# Antibody variants against a Pseudoxanthomonas XRE-family HTH domain

The target was a DNA-binding transcriptional regulator (XRE-family HTH domain) from Pseudoxanthomonas.

Target sequence: MVKVSDTLGKRLLQARSASGMTQGELAEAVGITQPSYSALERDISKSTSKIGSLARLLGVDAYWLETGEGAMRRSGLSEALTDYALPPETRRILHSLGKMTERKRKALLELISYSE

Starting antibody Fv, numbered sequentially along each chain: VH: EVQLQESGPSLVKPSQTLSLTCSVTGDSISYYANSWIRKFPGNKLEYMGYINLNGSTYYHPSLKSRISITRDTSKNQYYLQLNSVTTEDTATYYCASNGSGVWGAGTTVTVSS VL: DIVLTQSPATLSVTPGDSVSLSCRASQSVGDELHWYQQKSHESPRLLIKYANILESGIPSRFSGSGSGTDFTLSINSVETEDFGMYFCQQSQERPLTFGGGTKLEIK

Computed backbone of the complex, before any changes:
């Protein structure tokens, strides 16, 4: 979420609530202690090296989770590309789609249709 | 905007299986854990269980031997099956998407001869 | 199981009064405490999530406070549309549980 009051902890809380996972389950899955994870949700800890793993487990966009920018969940275009396990650098490119010309976006959609 | 609607029988006989469907519109059920909650006469709420994003299920321990929650993502529906019902299972049954705060309208099920 | 005890069971007030509803957990739930409103013949509506975060579309006269085991839902200047049942719910650990509810009724 692109909002001044939004924090990593609040985005984690929102995503985990939707997922149905407990703090303990999520912490174990990414290899940290439950108190360490709880500190992230409470904004005591402001960052983590586990953003990618957390985003995958929670079913949300990693860039949104880390920064609050963009959509919480991938757009139709982003979802299709992610479904094919695109590299992290390619996902960063997708975030920049709003700045691309329409011609470039169309070329990317043709690439997605090829993989169907 | 997410909308949920319960459907199924309003009357079930004791010892039979209660089967309910939650039809979801406005978003994919794959984005949320999907829950069943019931409200007994007397306003007591029980969180029956839910199915996670990855298809894993979690059930209230008192129901674990009788309950099944499943889903069909292609129909954007998820289901409750409660076996061997008794009159104590008479309640209003709600489906809900976790985290979104959105519940269905509820369907009242009476278990009676 | 984490037991949530709500008090009072019934609260009779006049529109315009300010009220507080209590929810006490049998063990710490951190901030994993949520408040729902249910009016007659309606489904529950989420008011407050994670102890103190107001849900979008909920009037600002509602607020939540507390952490750990003691939680409060406050309604500043009750309006006639606020009468009904209020439930707390915890999501700290499974099974997820609800409190027994507080009935807010007109005096």
């Amino acid at each position: 979420m692109v909002k001044v009051s939004d924090t990593l902890g609040k985005r984690l809380l929102q995503a985990r609530s939707a997922s149905g996972m407990t703090q303990g389950e999520l912490a174990e899955a990414v290899g940290i202690t439950q108190p360490s994870y709880s500190a992230l949700e409470r904004d005591i800890s402001k960052s983590t090296s586990k953003i990618g793993s957390l985003a995958r487990l929670l079913g949300v966009d990693a860039y949104w989770l880390e920064t609050g920018e963009g959509a919480m969940r991938r757009s139709g275009l982003s979802e299709a590309l992610t479904d094919y396990a695109l590299p992290p650098e390619t996902r960063r490119i997708l975030h920049s789609l709003g700045k691309m010309t329409e011609r470039k976006r169309k070329a990317l959609l043709e690439l997605i249709s090829y993989s169907e | 905007e997410v909308q949920l609607q319960e459907s199924g029988p309003s009357l079930v006989k004791p010892s039979q299986t209660l089967s309910l469907t939650c039809s979801v519109t406005g978003d994919s059920i794959s984005y949320y854990a999907n829950s069943w909650i019931r409200k007994f006469p007397g306003n007591k709420l029980e969180y029956m269980g839910y199915i996670n994003l990855n298809g894993s299920t979690y059930y209230h321990p008192s129901l674990k031997s009788r309950i099944s929650i499943t889903r069909d993502t292609s129909k954007n529906q998820y289901y409750l099956q409660l076996n061997s019902v008794t009159t104590e299972d008479t309640a209003t049954y709600y489906c809900a998407s976790n985290g979104s705060g959105v519940w269905g309208a509820g369907t009242t099920v009476t278990v009676s001869s | 199981d984490i037991v949530l005890t709500q008090s009072p069971a019934t609260l009779s007030v006049t529109p315009g009064d300010s009220v507080s509803l209590s929810c006490r957990a049998s063990q710490s739930v951190g901030d994993e405490l949520h408040w729902y409103q249910q009016k007659s013949h309606e489904s529950p509506r989420l008011l407050i999530k994670y102890a103190n975060i107001l849900e979008s579309g909920i009037p600002s006269r509602f607020s939540g406070s507390g952490s750990g085991t003691d939680f409060t839902l406050s309604i500043n200047s009750v309006e006639t549309e606020d009468f009904g049942m209020y439930f707390c719910q915890q999501s700290q650990e499974r099974p997820l549980t609800f409190g027994g509810g507080t009935k807010l009724e007109i005096k």

All structures and effects on binding came from computational prediction, and none was measured.

## Contacts at target Arg73, Glu25 and Gln34

Trial 1 combined heavy Y31F and G99R with light D31N and R94H, and was predicted to bind far worse than the starting design, which remained the reference. Heavy Tyr31 had packed against target Arg73 and hydrogen-bonded to it through its own backbone, while light Arg94 had formed a salt bridge with target Glu25. Heavy Gly99 had only grazed target Ser17 and Ala18, and light Asp31 had no consistent partner. The variant could not be placed reliably, so its new contacts were unknown. A mostly uncharged histidine may have given up the salt bridge, or arginine may have crowded the space around the glycine.

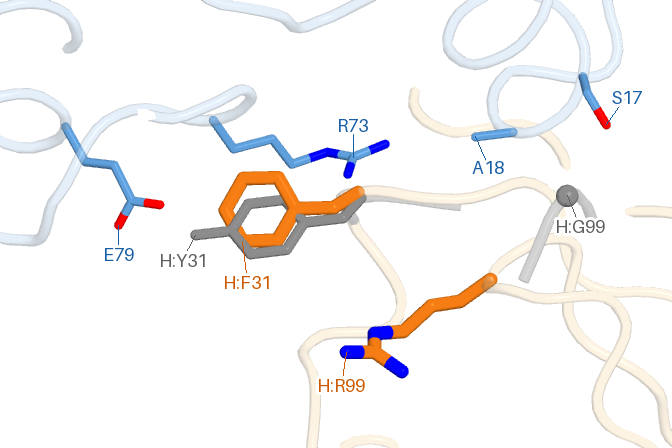
Heavy Y31F and G99R overlaid on the earlier pose near target Ser17, Ala18 and Arg73, with old side chains in gray, new ones in orange and target residues in blue. These views use one predicted model apiece and draw its polar contacts as dashes; the discussion ignores those that don't recur across predictions.

Trial 2 introduced light Q92E and R94K, and computed binding went up. Light Gln92 had merely brushed target Thr22, whereas Glu92 formed a hydrogen bond with target Gln34, whose amide suits a carboxylate partner. Light Lys94 preserved the salt bridge to target Glu25 and also packed against that residue. Elsewhere, heavy Asn52 gained a hydrogen bond to the backbone of target Ser19. Although their contributions could not be separated, both swaps were carried into the new reference.

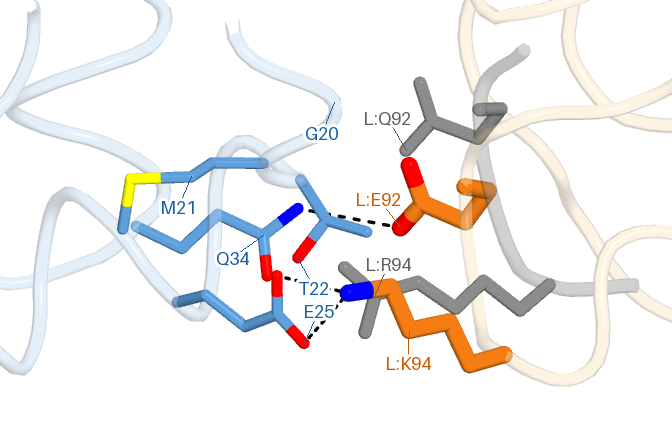
Light R94K and Q92E with target Thr22, Glu25 and Gln34.

## The target segment from Arg16 to Ser19

In trial 3, heavy Y31W and A33N were expected to hurt binding severely, and the reference stayed. Heavy Tyr31 had rested against target Arg73. Heavy Ala33 had made a backbone-to-backbone hydrogen bond with target Ala18 and packed on Ser19. Such a bond holds two main chains close together, so a larger side chain may have fitted poorly there, though the bulk of tryptophan could equally have been responsible. No dependable pose emerged to distinguish these possibilities.

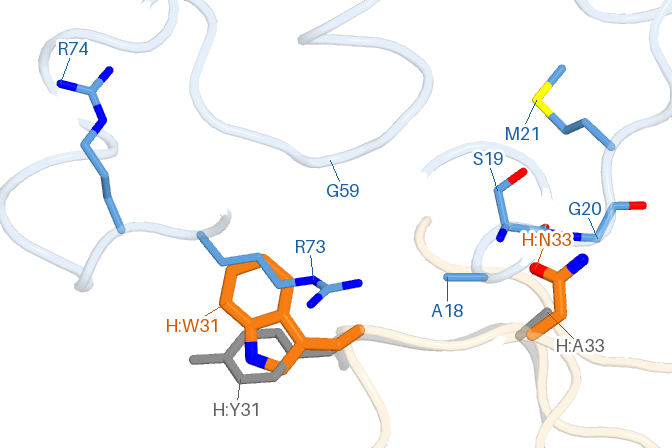
Heavy Y31W and A33N overlaid on the earlier pose near target Ala18, Ser19 and Arg73.

Trial 4 paired heavy N52Y with light E32M, was predicted to be strongly deleterious, and was dropped. Heavy Asn52 had hydrogen-bonded to the target Ser19 backbone. Light Glu32 had formed a salt bridge with target Arg16, despite lying near the like-charged target Glu41. Methionine would relieve that repulsion but could not form the salt bridge, and tyrosine would put a large ring in place of a compact amide. Either could have contributed, but the variant's position on the target was too uncertain to show new contacts.

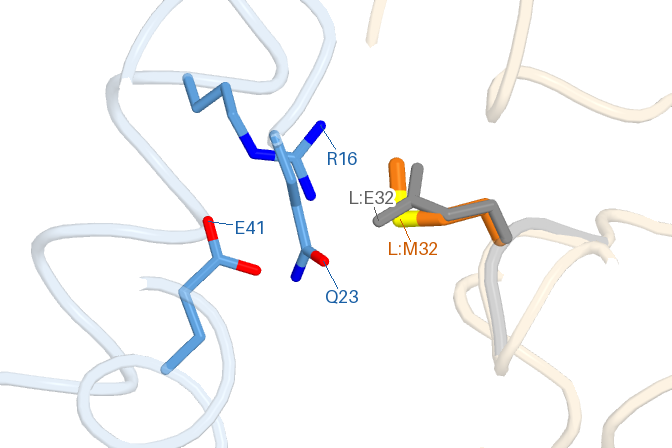
Light E32M overlaid on the earlier pose near target Arg16, Gln23 and Glu41.

Trial 5 changed the same positions with heavy N52F and light E32D, and computed binding fell sharply, leaving the reference in place. Again no credible complex was obtained. Phenylalanine has no side-chain group that could hydrogen-bond to target Ser19. Aspartate kept the negative charge but is one carbon shorter than glutamate, and may not have reached target Arg16. Because both trials put a ring at heavy position 52, neither established how much light Glu32 mattered by itself.

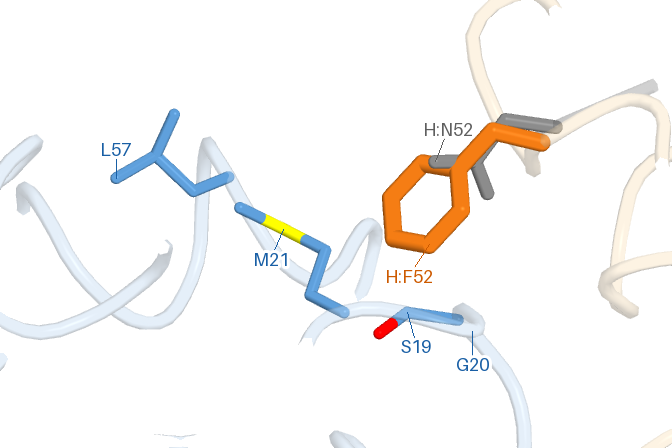
Heavy N52F overlaid on the earlier pose near target Ser19, Gly20 and Leu57.

Heavy A33Y and light E92Y, tested in trial 6, were predicted to bind much worse and were not kept. Heavy Ala33 had sat against target Ala18 and Ser19, and light Glu92 had hydrogen-bonded to target Gln34. The variant had no trustworthy pose. Plausibly, one tyrosine was too large for the close backbone contact, or the other could not reproduce the geometry of the carboxylate.

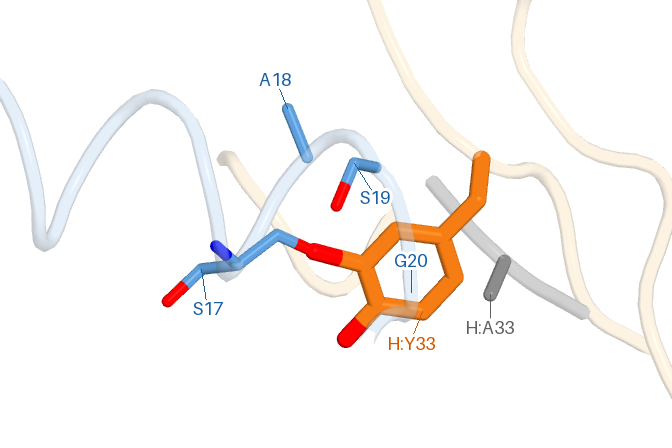
Heavy A33Y with target Ser17, Ala18, Ser19 and Gly20.

## The light-chain face

Trial 7 made light E92L and E93N, which were expected to hurt considerably, so the reference was unchanged. Light Glu93 had made only marginal contact with target Thr22, while light Glu92 had supplied the bond to target Gln34. A leucine side chain cannot accept a hydrogen bond, making that loss a reasonable suspect. However, the swaps also removed two negative charges, and the complex was too poorly defined to confirm a cause.

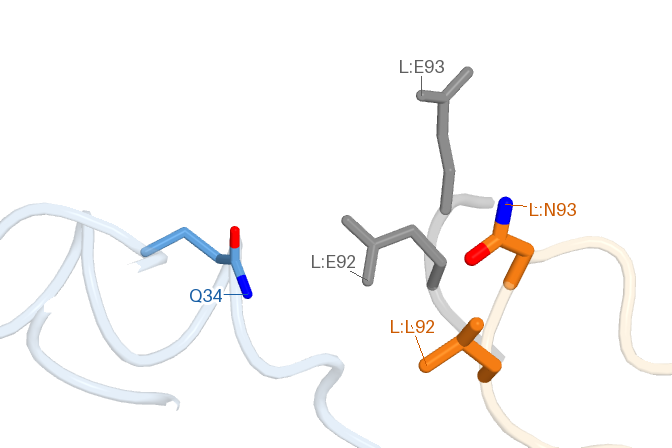
Light E92L and E93N with target Gln34.

In trial 8, heavy L53V and light Y50I were predicted to be highly deleterious and were discarded. Heavy Leu53 had packed on target Ser19, and light Tyr50 on target Leu13 and Ser17. Both replacements were hydrophobic but smaller and branched near the backbone, so they may have lacked the reach or shape to cover those surfaces. The variant did not settle into a reliable binding position.

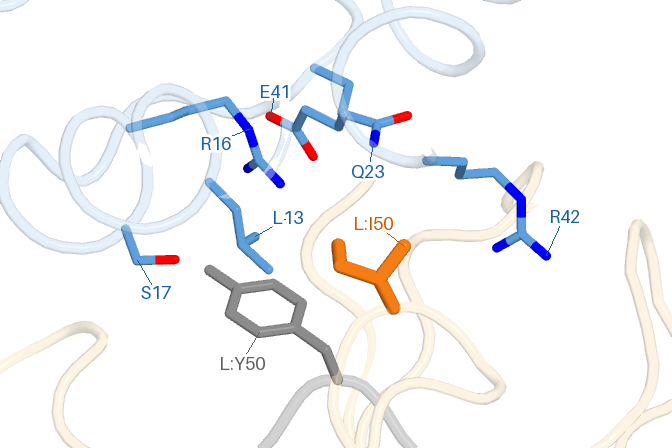
Light Y50I with target Leu13, Arg16 and Ser17.

Trial 9 made the single swap light L96F and was predicted to bind better, becoming the reference. Light Leu96 had made no persistent contact with the target, whereas Phe96 packed against target Thr22. The larger ring probably spanned a gap that leucine left open, offering a nonpolar surface to the threonine. Here the gain could be assigned to one swap.

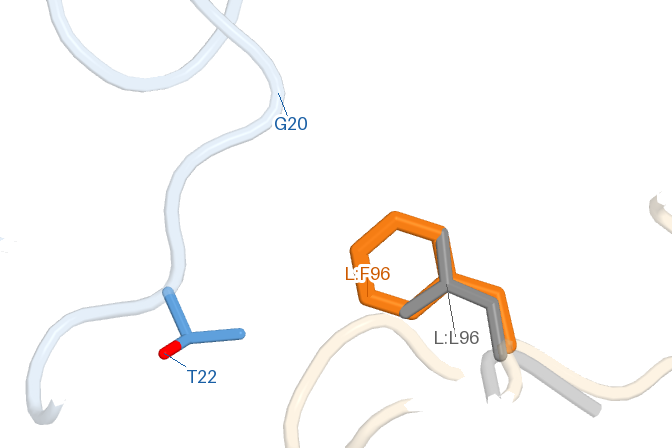
Light L96F with target Gly20 and Thr22.

## The heavy-chain loops and their neighbors

With heavy Y31S and A33S in trial 10, computed binding went down and the reference was retained. Heavy Ser31 kept the backbone hydrogen bond to target Arg73 but lost the packing that tyrosine had provided. Heavy Ser33 preserved alanine's contacts and added a hydrogen bond to the target Ser19 backbone, while heavy Asn52 lost its bond to that same residue. The new bond may therefore have only replaced an old one, leaving the lost packing uncompensated.

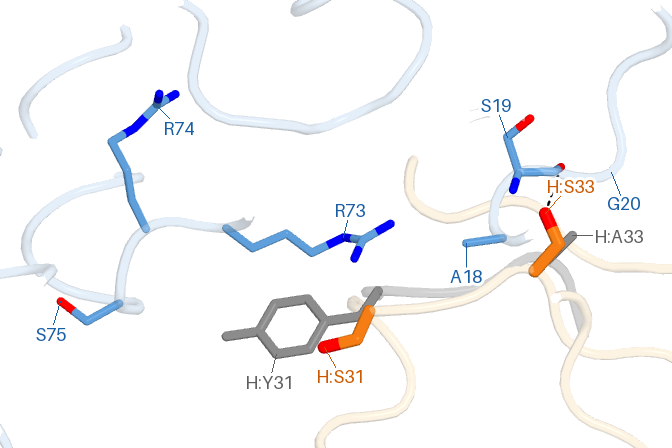
Heavy A33S and Y31S with target Ala18, Ser19 and Arg73.

Trial 11 combined heavy Y31S with light E32W, was predicted to bind far worse, and was set aside. The old residues had provided packing on target Arg73 and the salt bridge to target Arg16, and no convincing pose showed what replaced them. Heavy Ser31 had been compatible with a defined complex in trial 10, which cast suspicion on tryptophan, a bulky, neutral residue placed in a charged site. The swap was not tested alone, however.

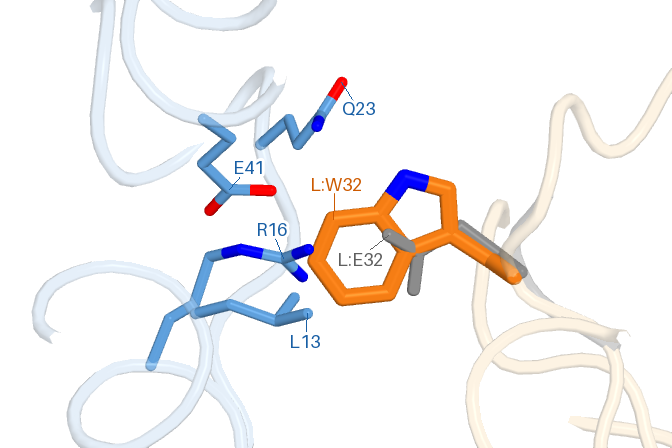
Light E32W overlaid on the earlier pose near target Leu13, Arg16 and Glu41.

Heavy L53H and S100L, in trial 12, were predicted to be beneficial, and both entered the reference. Where heavy Leu53 had packed on target Ser19, His53 hydrogen-bonded to the backbone of target Leu57 and packed against Leu58 and Gly59. Histidine offers both a flat ring and a hydrogen-bond donor, which suits a patch of nonpolar surface and exposed backbone. Neither serine nor leucine at heavy position 100 made lasting target contact. The histidine was thus the likelier contributor, although an indirect effect of the leucine remained possible.

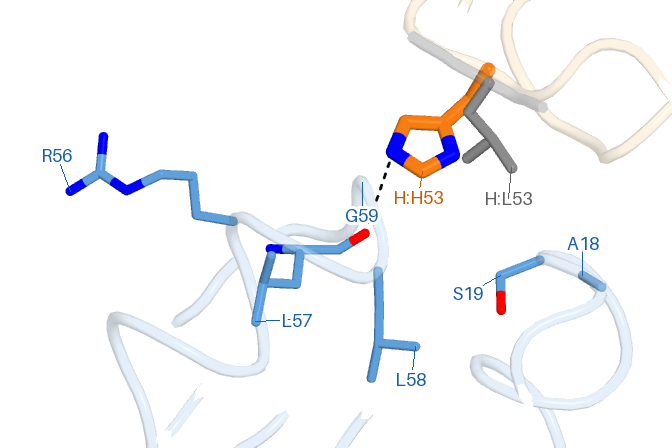
Heavy L53H with target Ser19, Leu57, Leu58 and Gly59.

Trial 13 introduced heavy Y31Q, Y32V, A33N and N98A, and computed binding dropped steeply, so none was kept. Heavy Gln31 still packed on target Arg73 but exchanged the hydrogen bond there for one to the target Arg74 backbone. Heavy Tyr32 had packed on target Ala18, which Val32 only skimmed, and heavy position 98 remained peripheral. Heavy Asn33 kept both of alanine's contacts, showing that asparagine could be accommodated and weakening a simple crowding explanation for trial 3. Reduced packing and the shifted bond may have contributed, but the contacts only partly explained so large a fall.

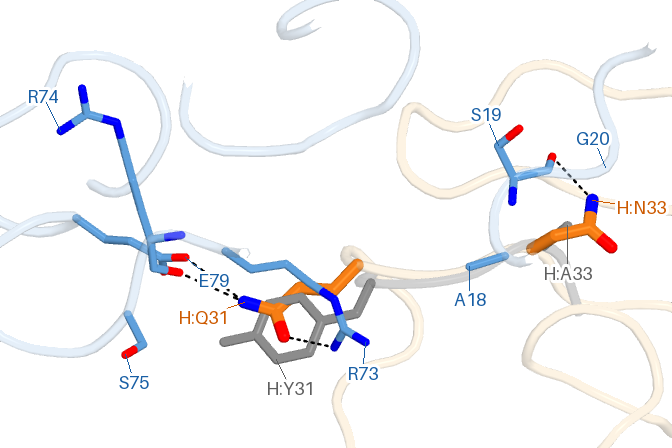
Heavy A33N and Y31Q with target Ala18, Ser19, Arg73 and Arg74.

Trial 14 tested heavy Y31D alone, which was expected to hurt and did not displace the reference. Like tyrosine, aspartate packed on target Arg73 and kept the backbone hydrogen bond, so the contacts did not account for the decline. No salt bridge appeared despite the opposite charges. A ring may cover the arginine better than a short carboxylate does.

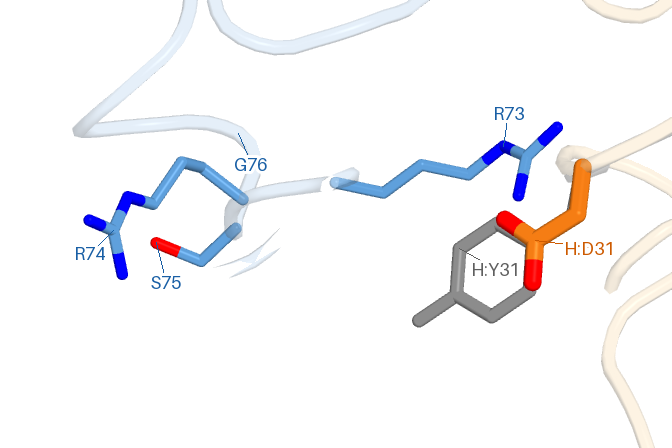
Heavy Y31D with target Arg73, Arg74 and Ser75.

Trial 15 combined heavy Y31H, N54F and G101S with light I53M, and was predicted to bind better, making it the reference. Heavy His31 retained both contacts with target Arg73. Heavy Phe54 packed on target Leu57, where asparagine had made no regular contact, and light Met53 packed on target Leu13, which isoleucine had scarcely reached. Heavy position 101 had no steady partner before or after, and heavy Asn52 lost its bond to target Ser19. New nonpolar contact with the two leucines probably outweighed that loss, but no swap could be credited individually.

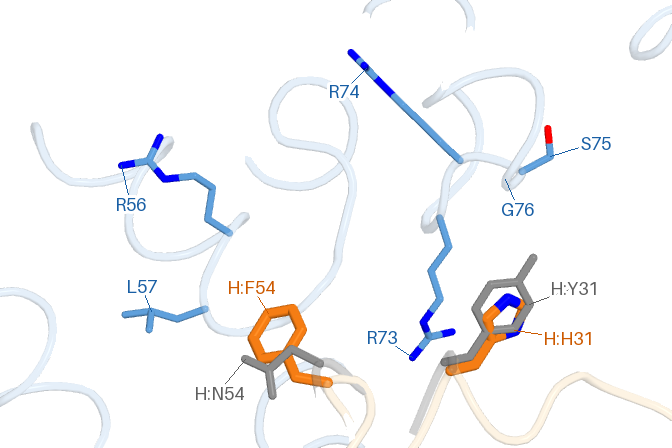
Heavy Y31H and N54F with target Leu57 and Arg73.

## The complete interface

The design from trial 15 was the best overall, with a confidently modelled interface and far better predicted binding than the start. It carried heavy Y31H, L53H, N54F, S100L and G101S, together with light I53M, Q92E, R94K and L96F.

Final sequence: VH: EVQLQESGPSLVKPSQTLSLTCSVTGDSISHYANSWIRKFPGNKLEYMGYINHFGSTYYHPSLKSRISITRDTSKNQYYLQLNSVTTEDTATYYCASNGLSVWGAGTTVTVSS VL: DIVLTQSPATLSVTPGDSVSLSCRASQSVGDELHWYQQKSHESPRLLIKYANMLESGIPSRFSGSGSGTDFTLSINSVETEDFGMYFCQQSEEKPFTFGGGTKLEIK

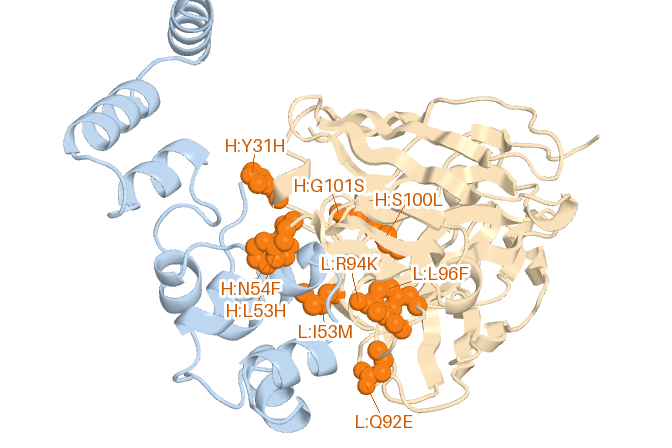
The whole final complex, with the target in pale blue, the binder in pale orange and side chains that differ from the start as orange spheres.

At the center, the predictions favored small residues close to the target's main chain. Heavy Ala33 and Gly99 formed backbone-to-backbone bonds with target Ala18 and Ser17, while heavy Tyr50 packed on target Gly20 and bonded to its backbone. Around this center they favored rings and long nonpolar side chains: light Phe96 on target Thr22, light Tyr50 and Met53 on target Leu13, and heavy His53 and Phe54 at target Leu57 and Leu58. Target Arg73 was met by tyrosine or histidine at heavy position 31 in the favored designs. The preferred polar partners were light Glu32 for target Arg16, light Glu92 for target Gln34 and light Lys94 for target Glu25.

The predictions disfavored aspartate at heavy position 31. They also disfavored variants that replaced those charged partners, put rings at heavy positions 33 or 52, or shrank heavy Tyr32 or light Tyr50, although this evidence came from combined swaps. Overall, they favored preserving the backbone bonds and charge pairs while extending packing onto nearby nonpolar surface.